A nanobody against a response regulatory domain-containing protein

The binder covers a surface of the target, a response regulatory domain-containing protein from Pseudomonadota, that consists mostly of short strands and loops. Every structure and binding outcome described here is a computational prediction, not a measurement.

Target sequence: MTQSKPSIAIVEDDSDQLHSIEEFLLDSGYSVWGAGSAEAFYKGFTVQPVDVVLLDLGLPGEDGLSVASLLKSRPEVGVIILSARDSLDDRLAGMRAGADRYLVKPVNLLELAANIDATASRLAPRTAVDPAGSLIAATIPVAKAACWVLAMKDWVLSSPQGKCLPLTTHEFMFLQQLLRADGQPVSKRDLSTHLFGARAQNGAERLNLLLTRLRKKAAEAFSEPLPVKTLHQIGYAFTASAQLVQDTQRLH

Starting nanobody: DVQLVESGGGLVQAGGSLRLSCAASGFTIGEALMYWGRQAPGKGREWVSFINEYGNFIAYASSVKGRFTISRDNAKNTLYLQMNNLKPEDTALYYCAKEDETEEGDTSSWGQGTQVTVSS

Folding the sequences together gives this model.
Amino acid sequence: MTQSKPSIAIVEDDSDQLHSIEEFLLDSGYSVWGAGSAEAFYKGFTVQPVDVVLLDLGLPGEDGLSVASLLKSRPEVGVIILSARDSLDDRLAGMRAGADRYLVKPVNLLELAANIDATASRLAPRTAVDPAGSLIAATIPVAKAACWVLAMKDWVLSSPQGKCLPLTTHEFMFLQQLLRADGQPVSKRDLSTHLFGARAQNGAERLNLLLTRLRKKAAEAFSEPLPVKTLHQIGYAFTASAQLVQDTQRLH
Amino acid sequence: DVQLVESGGGLVQAGGSLRLSCAASGFTIGEALMYWGRQAPGKGREWVSFINEYGNFIAYASSVKGRFTISRDNAKNTLYLQMNNLKPEDTALYYCAKEDETEEGDTSSWGQGTQVTVSS
Repeated sequence: MTQSKPSIAIVEDDSDQLHSIEEFLLDSGYSVWGAGSAEAFYKGFTVQPVDVVLLDLGLPGEDGLSVASLLKSRPEVGVIILSARDSLDDRLAGMRAGADRYLVKPVNLLELAANIDATASRLAPRTAVDPAGSLIAATIPVAKAACWVLAMKDWVLSSPQGKCLPLTTHEFMFLQQLLRADGQPVSKRDLSTHLFGARAQNGAERLNLLLTRLRKKAAEAFSEPLPVKTLHQIGYAFTASAQLVQDTQRLH
Repeated sequence: DVQLVESGGGLVQAGGSLRLSCAASGFTIGEALMYWGRQAPGKGREWVSFINEYGNFIAYASSVKGRFTISRDNAKNTLYLQMNNLKPEDTALYYCAKEDETEEGDTSSWGQGTQVTVSS
């Protein structure tokens, strides 16, 4: 409520889609501008940088993946891919290019807004959290004895001490599956199928990379290690008390 | 180097009890998640139970819940499995292991195992 909404650039060559998304986000209180090409985006971004970029991969001329790759060097800018392409290869290419989230069209516009907010929240400096404001710390009450919390609407993992880590789509899907298993190990095959589909190649390798990166992000965000363990030849388990909630502001 | 040595197996009648031990060396048992697995003849490996590094979260396979209890003694660097109300289907080679903390790799974090045989 007291935080301003993130600023957004939309990169989409279909003018009807661009205007539809832009109008919804403007009506929702975001600062938004659109670009119909990669070149128009680069020019506009130089003049008016934004917090989050919504990026269609199917741009004419320069590939949308090239735009994502350029933005990869700017960790303060969130990148959300919107694509009609839902094949494993396309999703992998987007993740390798450095997108924070990959959403397959058609996208529910309310869900899009939630993803924008979650992505922008992850980009906020953790040391810039206002200690006097303490609203972030107050949104996770000490219900049920200081446990881990995964917020399904916000895609945020919170530690028992109230530290928060916004998640990418694959990070969220990975953790959700483990939390639903309630301590039971989940096989690499089952996780790979859930995240990447039944015919994914290199699923186990992709899961290992995902977990390695997630552990690095968690080490920066939390005062304790991420409680995800690898049980050799068995799978992965979430090995601490945890709750799945709809959002971080729910009290129990 | 990491070594895990299981002991305490043997032949027992159905309904009986056994306590397995896993002596660890080359690492501190309270700094890693530890687990028990088992392998029956001609079958794949089955996870039985784990205890996390802090000792405050424990999980069991549904087939042993209520009958088996995992515990550890950090001072002795030893993991335990108390097995009560044993059944013939519990017959297996039981082994202890520790979590993998790195990217996927085959490590020597497994013991050689101790045989448990439950007669009907």

Residues are numbered sequentially along each chain, not by an antibody scheme. Each mutant is compared with its parent, the best design so far.

Problem: Compare the starting design with a mutant carrying tyrosine in place of Phe57 and arginine in place of Ala59, both in CDR2. Which is predicted to bind more tightly?

Solution: The mutant, which becomes the parent. Tyr57 lies against target Gly183, Thr239, Ala240 and Ser241, as phenylalanine does. Whereas Ala59 touches only Gly183, Arg59 also reaches target Asp182, forming a salt bridge and a hydrogen bond to its backbone. These bonds plausibly explain the gain, though this mutant cannot separate the substitutions.

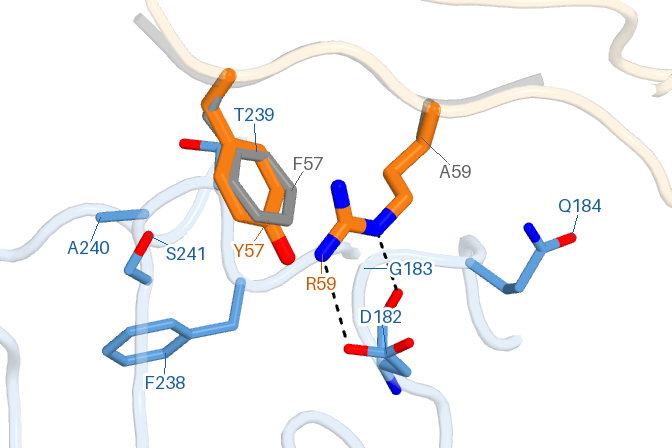
Tyrosine in place of Phe57 and arginine in place of Ala59 near target Asp182, Gly183 and Thr239, with old side chains gray, new ones orange and target residues blue. Dashes in these pictures mark polar contacts in a single prediction; the text counts only contacts that most of the models share.

Problem: How is predicted binding affected by tyrosine in place of Phe50 in CDR2?

Solution: Positively, and Tyr50 is carried forward. The ring still rests on target Gly183 and Thr239, and the added hydroxyl bonds to the Gly183 backbone. This apparently outweighs the loss of binder Asn52's hydrogen bond to the Thr239 backbone.

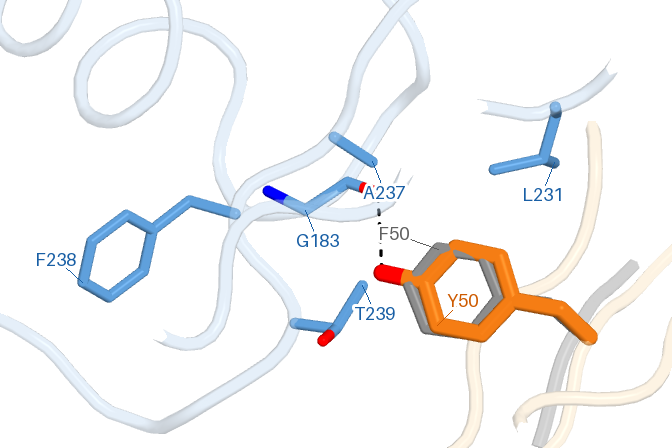
Tyrosine in place of Phe50, with target Gly183, Leu231 and Thr239.

Problem: Where does a mutant with tryptophan in place of Arg59 and valine in place of CDR3's Glu103 land relative to the parent?

Solution: Far below it in predicted binding. Trp59 touches target Gly183, Gln184 and Pro185 but gives up the bonds to Asp182, and binder Tyr60 loses its backbone hydrogen bond to Gln184. Val103 still meets target Asn208 and Leu211, but without glutamate's salt bridge to Arg215 or backbone bond to Asn208. Either lost charge pair could contribute.

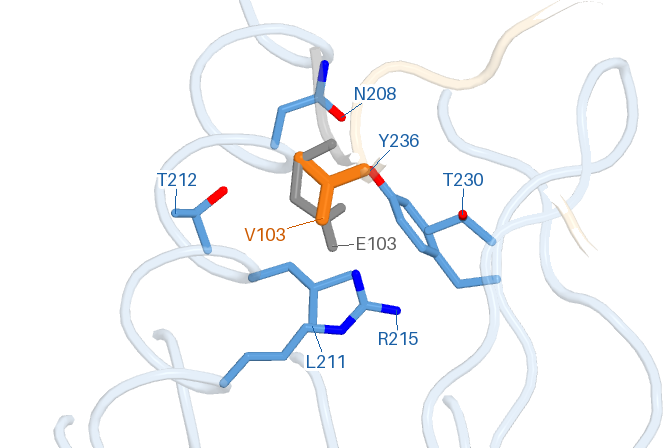
Valine in place of Glu103, with target Asn208, Leu211 and Arg215.

Problem: Does glutamine in place of Asn52 in CDR2 compromise binding?

Solution: Yes, predicted binding falls sharply. Asn52 only grazes target Thr239, while the longer glutamine hydrogen-bonds to its backbone. In CDR3, however, Glu99 loses its salt bridge to target Lys229, and Asp100 no longer rests against target Thr230 and His232. The new bond may come at the price of a shifted fit.

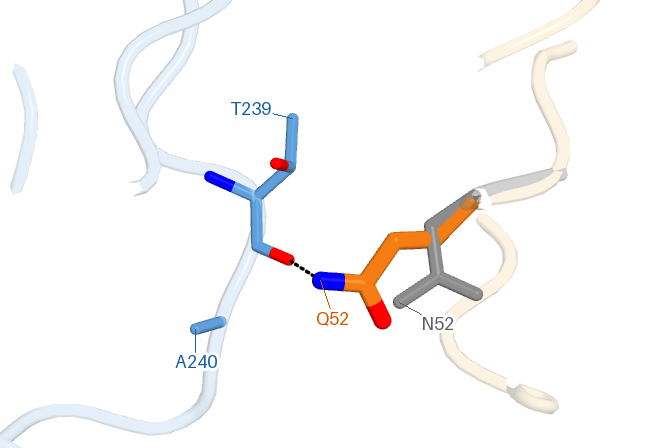
Glutamine in place of Asn52 near target Thr239 and Ala240, with the parent laid onto the mutant's pose.

Problem: If you try lysine in place of Glu31 in CDR1 and serine in place of Glu99 in CDR3, what outcome do you anticipate?

Solution: A predicted improvement, and both substitutions pass into the parent. Neither residue at position 31 makes a lasting target contact. Ser99 trades glutamate's packing and salt bridge with target Lys229 for a hydrogen bond to the Thr230 backbone. Binder Asp100 lets go of Thr230, and binder Leu33 of target Leu231. These contacts do not readily explain the gain, and neither substitution can claim it alone.

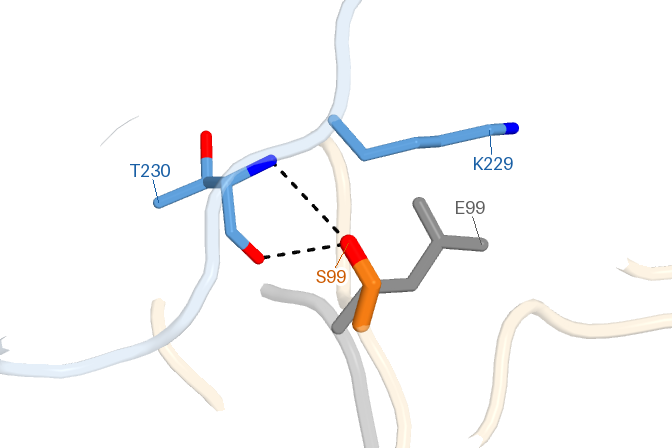
Serine in place of Glu99, with target Lys229 and Thr230.

Problem: Compare the parent with a mutant carrying phenylalanine in place of Tyr57. Which is predicted to bind more tightly?

Solution: Neither; they look equivalent, and Tyr57 stays. Both rings cover target Gly183 and Thr239 through Ser241, and binder Asn52 regains its bond to the Thr239 backbone. The hydroxyl seems dispensable, which points to Arg59 as the source of the first mutant's gain.

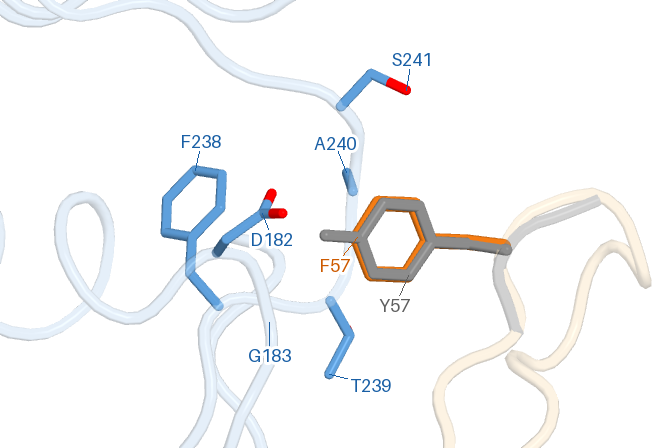
Phenylalanine in place of Tyr57, with target Gly183, Thr239, Ala240 and Ser241.

Problem: How is predicted binding affected by leucine in place of Arg59?

Solution: Very negatively. Leucine touches target Gly183 and Gln184 but can form neither of arginine's bonds to Asp182, and binder Tyr60 again loses its bond to Gln184. With nothing else substituted, this suggests that hydrophobic contact cannot replace arginine's polar hold on this loop.

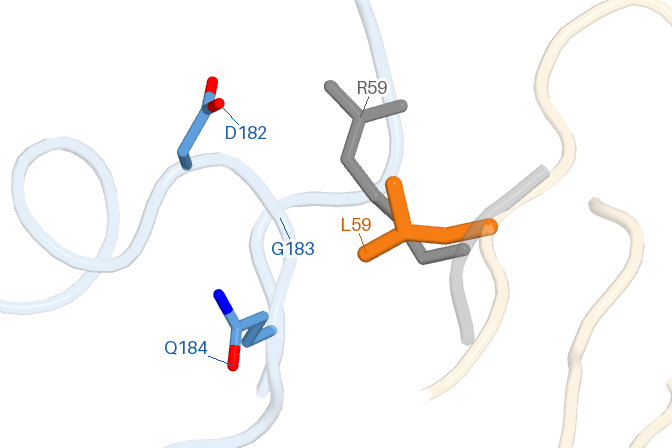
Leucine in place of Arg59, with target Asp182, Gly183 and Gln184.

Problem: Where does a mutant with phenylalanine in place of Tyr50 and alanine in place of Arg59 land relative to the parent?

Solution: Below it in predicted binding. Both starting residues still touch target Gly183, but the bonds to its backbone and to Asp182 vanish, and binder Asn52's restored bond to target Thr239 evidently does not compensate. The decline is milder than with Leu59, perhaps because the small alanine leaves Tyr60's bond intact.

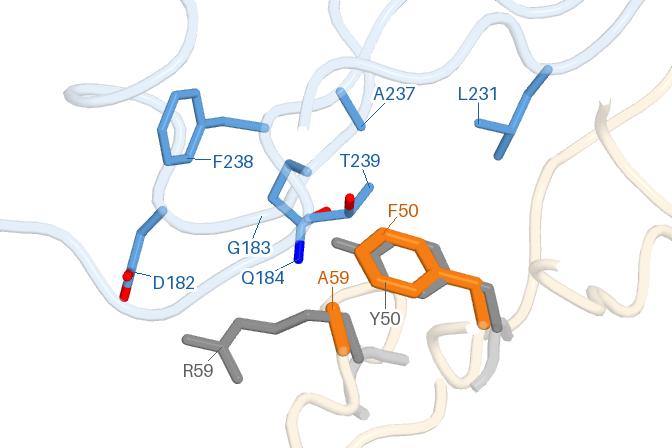
Phenylalanine in place of Tyr50 and alanine in place of Arg59, with target Asp182, Gly183 and Thr239.

Problem: Does phenylalanine in place of Tyr57, together with aspartate in place of Glu104 in CDR3, compromise binding?

Solution: No, the mutant is predicted to match the parent, which is retained. The ring keeps its contacts, and either acid at position 104 only brushes the target. Binder Asn52 gains a bond to target Thr239, and binder Glu101 a salt bridge to target Arg215, without evident benefit.

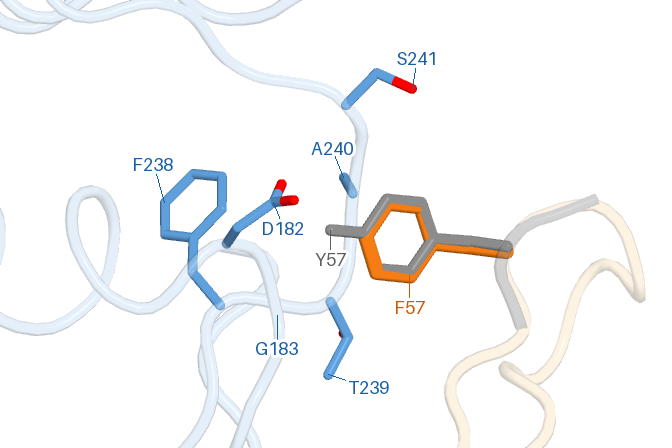
Phenylalanine in place of Tyr57, with target Gly183 and Thr239 through Ser241.

Problem: If you try lysine in place of Leu33 in CDR1, what outcome do you anticipate?

Solution: A steep predicted decline. Leu33 nestles against target Lys229 and Thr239, whereas the mutant cannot be placed reliably, so its contacts are unknown. A positive charge beside Lys229 would plausibly bring repulsion where leucine supplies nonpolar packing.

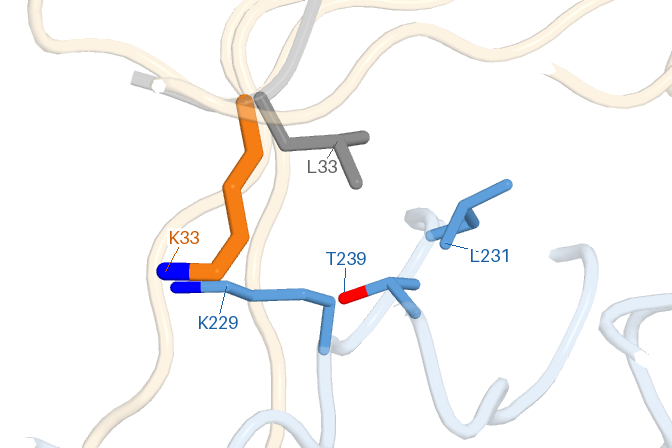
Lysine in place of Leu33, laid onto the parent's pose near target Lys229, Leu231 and Thr239.

Problem: Compare the parent with a mutant carrying asparagine in place of CDR1's Tyr35 and leucine in place of Arg59. Which is predicted to bind more tightly?

Solution: The parent, by far. Its Tyr35 leans on target Leu231 and hydrogen-bonds to the His232 backbone, while Arg59 holds Asp182. The mutant has no dependable modelled position. Since Leu59 is very damaging alone, the cost of Asn35 remains unknown.

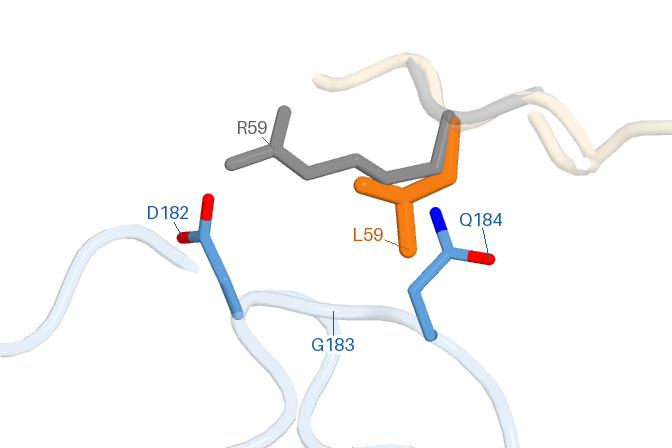
Leucine in place of Arg59, laid onto the parent's pose near target Asp182, Gly183 and Gln184.

Problem: How is predicted binding affected by aspartate in place of Tyr50 and phenylalanine in place of Tyr57?

Solution: Negatively, by a wide margin. Asp50 loses tyrosine's contacts with target Gly183 and Thr239 and scarcely reaches Leu231. Phe57 slips off Gly183, and binder Arg59 leaves target Asp182 for the Gly183 backbone. As Phe57 alone is neutral, the likely cause is the short acid, which removes a ring and adds negative charge near an acidic loop.

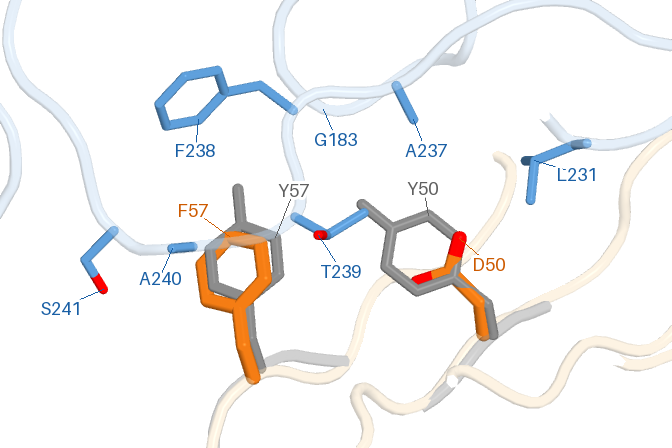
Aspartate in place of Tyr50 and phenylalanine in place of Tyr57, with target Gly183, Leu231 and Thr239.

Problem: Where does a mutant with lysine in place of Ser99 and arginine in place of Glu104 land relative to the parent?

Solution: Far below it in predicted binding, with no trustworthy arrangement on the target. In the parent, Ser99 bonds to the backbone of target Thr230, and Glu104 skims target Lys188 and Thr230. Long, positive side chains may be crowded here or repelled by target Lys229 and Lys188, but their separate effects are unresolved.

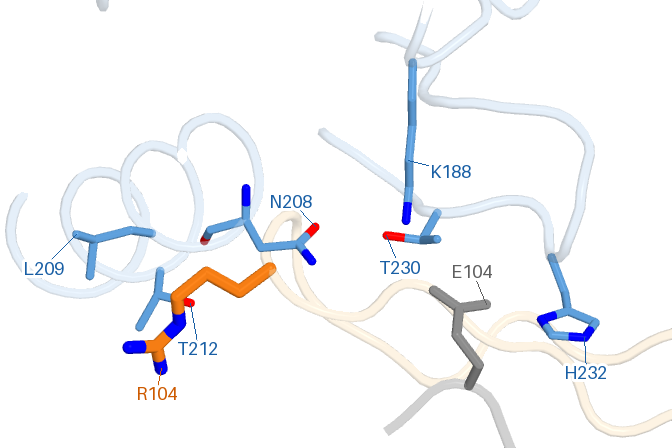
Arginine in place of Glu104, laid onto the parent's pose near target Lys188, Thr230 and His232.

Problem: Does isoleucine in place of Tyr35, together with asparagine in place of Tyr50, compromise binding?

Solution: Yes, the prediction is much poorer, and no convincing complex emerges. The parent's tyrosines combine ring packing with hydrogen bonds to the target backbone, at His232 and Gly183 respectively. The shorter replacements probably cannot do both jobs, though the blame cannot be divided between them.

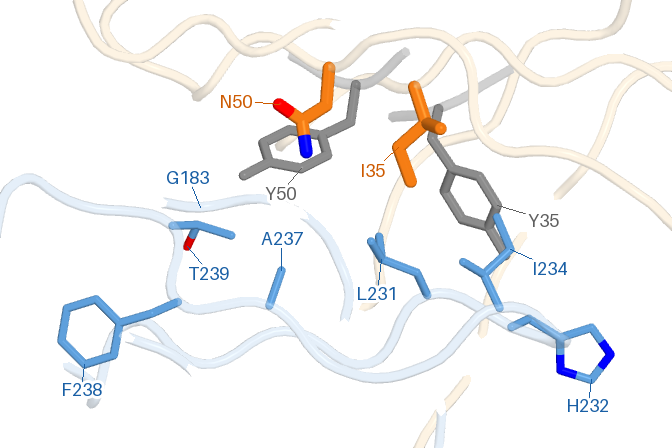
Isoleucine in place of Tyr35 and asparagine in place of Tyr50, laid onto the parent's pose near target Gly183, Leu231 and His232.

Problem: If you try asparagine in place of Ser109 in CDR3, what outcome do you anticipate?

Solution: Essentially no predicted change, so Ser109 stays. Neither polar side chain touches the target consistently, which probably explains the tolerance.

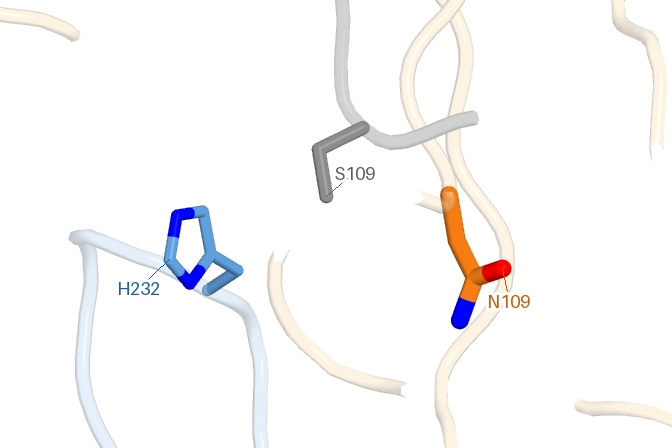
Asparagine in place of Ser109, with target His232.

The best design overall carries Lys31, Tyr50, Tyr57, Arg59 and Ser99, and is predicted to bind far better than the starting nanobody, with a confidently modelled interface.

Final sequence: DVQLVESGGGLVQAGGSLRLSCAASGFTIGKALMYWGRQAPGKGREWVSYINEYGNYIRYASSVKGRFTISRDNAKNTLYLQMNNLKPEDTALYYCAKSDETEEGDTSSWGQGTQVTVSS

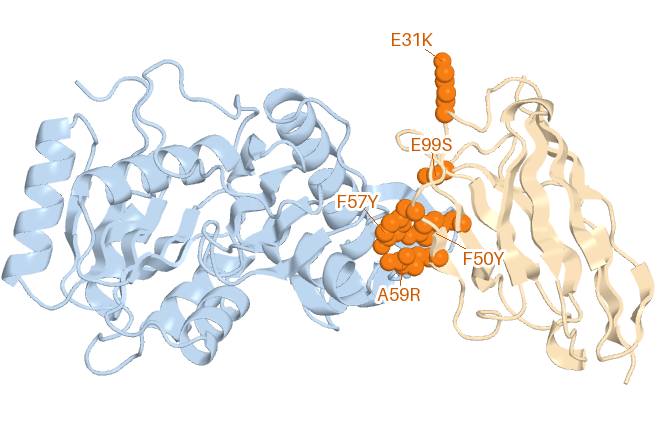
The final complex, with the target pale blue, the binder pale orange and side chains that differ from the start as orange spheres.

The predictions favor a binder that grips the target's Asp182 to Pro185 loop. The best-supported choices are arginine at binder position 59, pairing with Asp182, and tyrosine at 50, bonding to the Gly183 backbone. Either tyrosine or phenylalanine serves at 57, and framework Trp47 and Tyr60 add contacts whose importance is not tested directly.

Along target Lys229 to His232, the favored design offers nonpolar Leu33, aromatic Tyr35, acidic Glu53 paired with Lys229, and small, polar Ser99. Of these, only Leu33 is tested alone, and Ser99 shares its gain with Lys31.

The predictions disfavor bulky hydrophobic residues at binder position 59, short polar ones at 50, lysine at 33, glutamine at 52, and positive charges at 99 and 104 together. Conservative changes at 104 and 109 appear tolerated, and an extra hydrogen bond or salt bridge does not by itself ensure better predicted binding.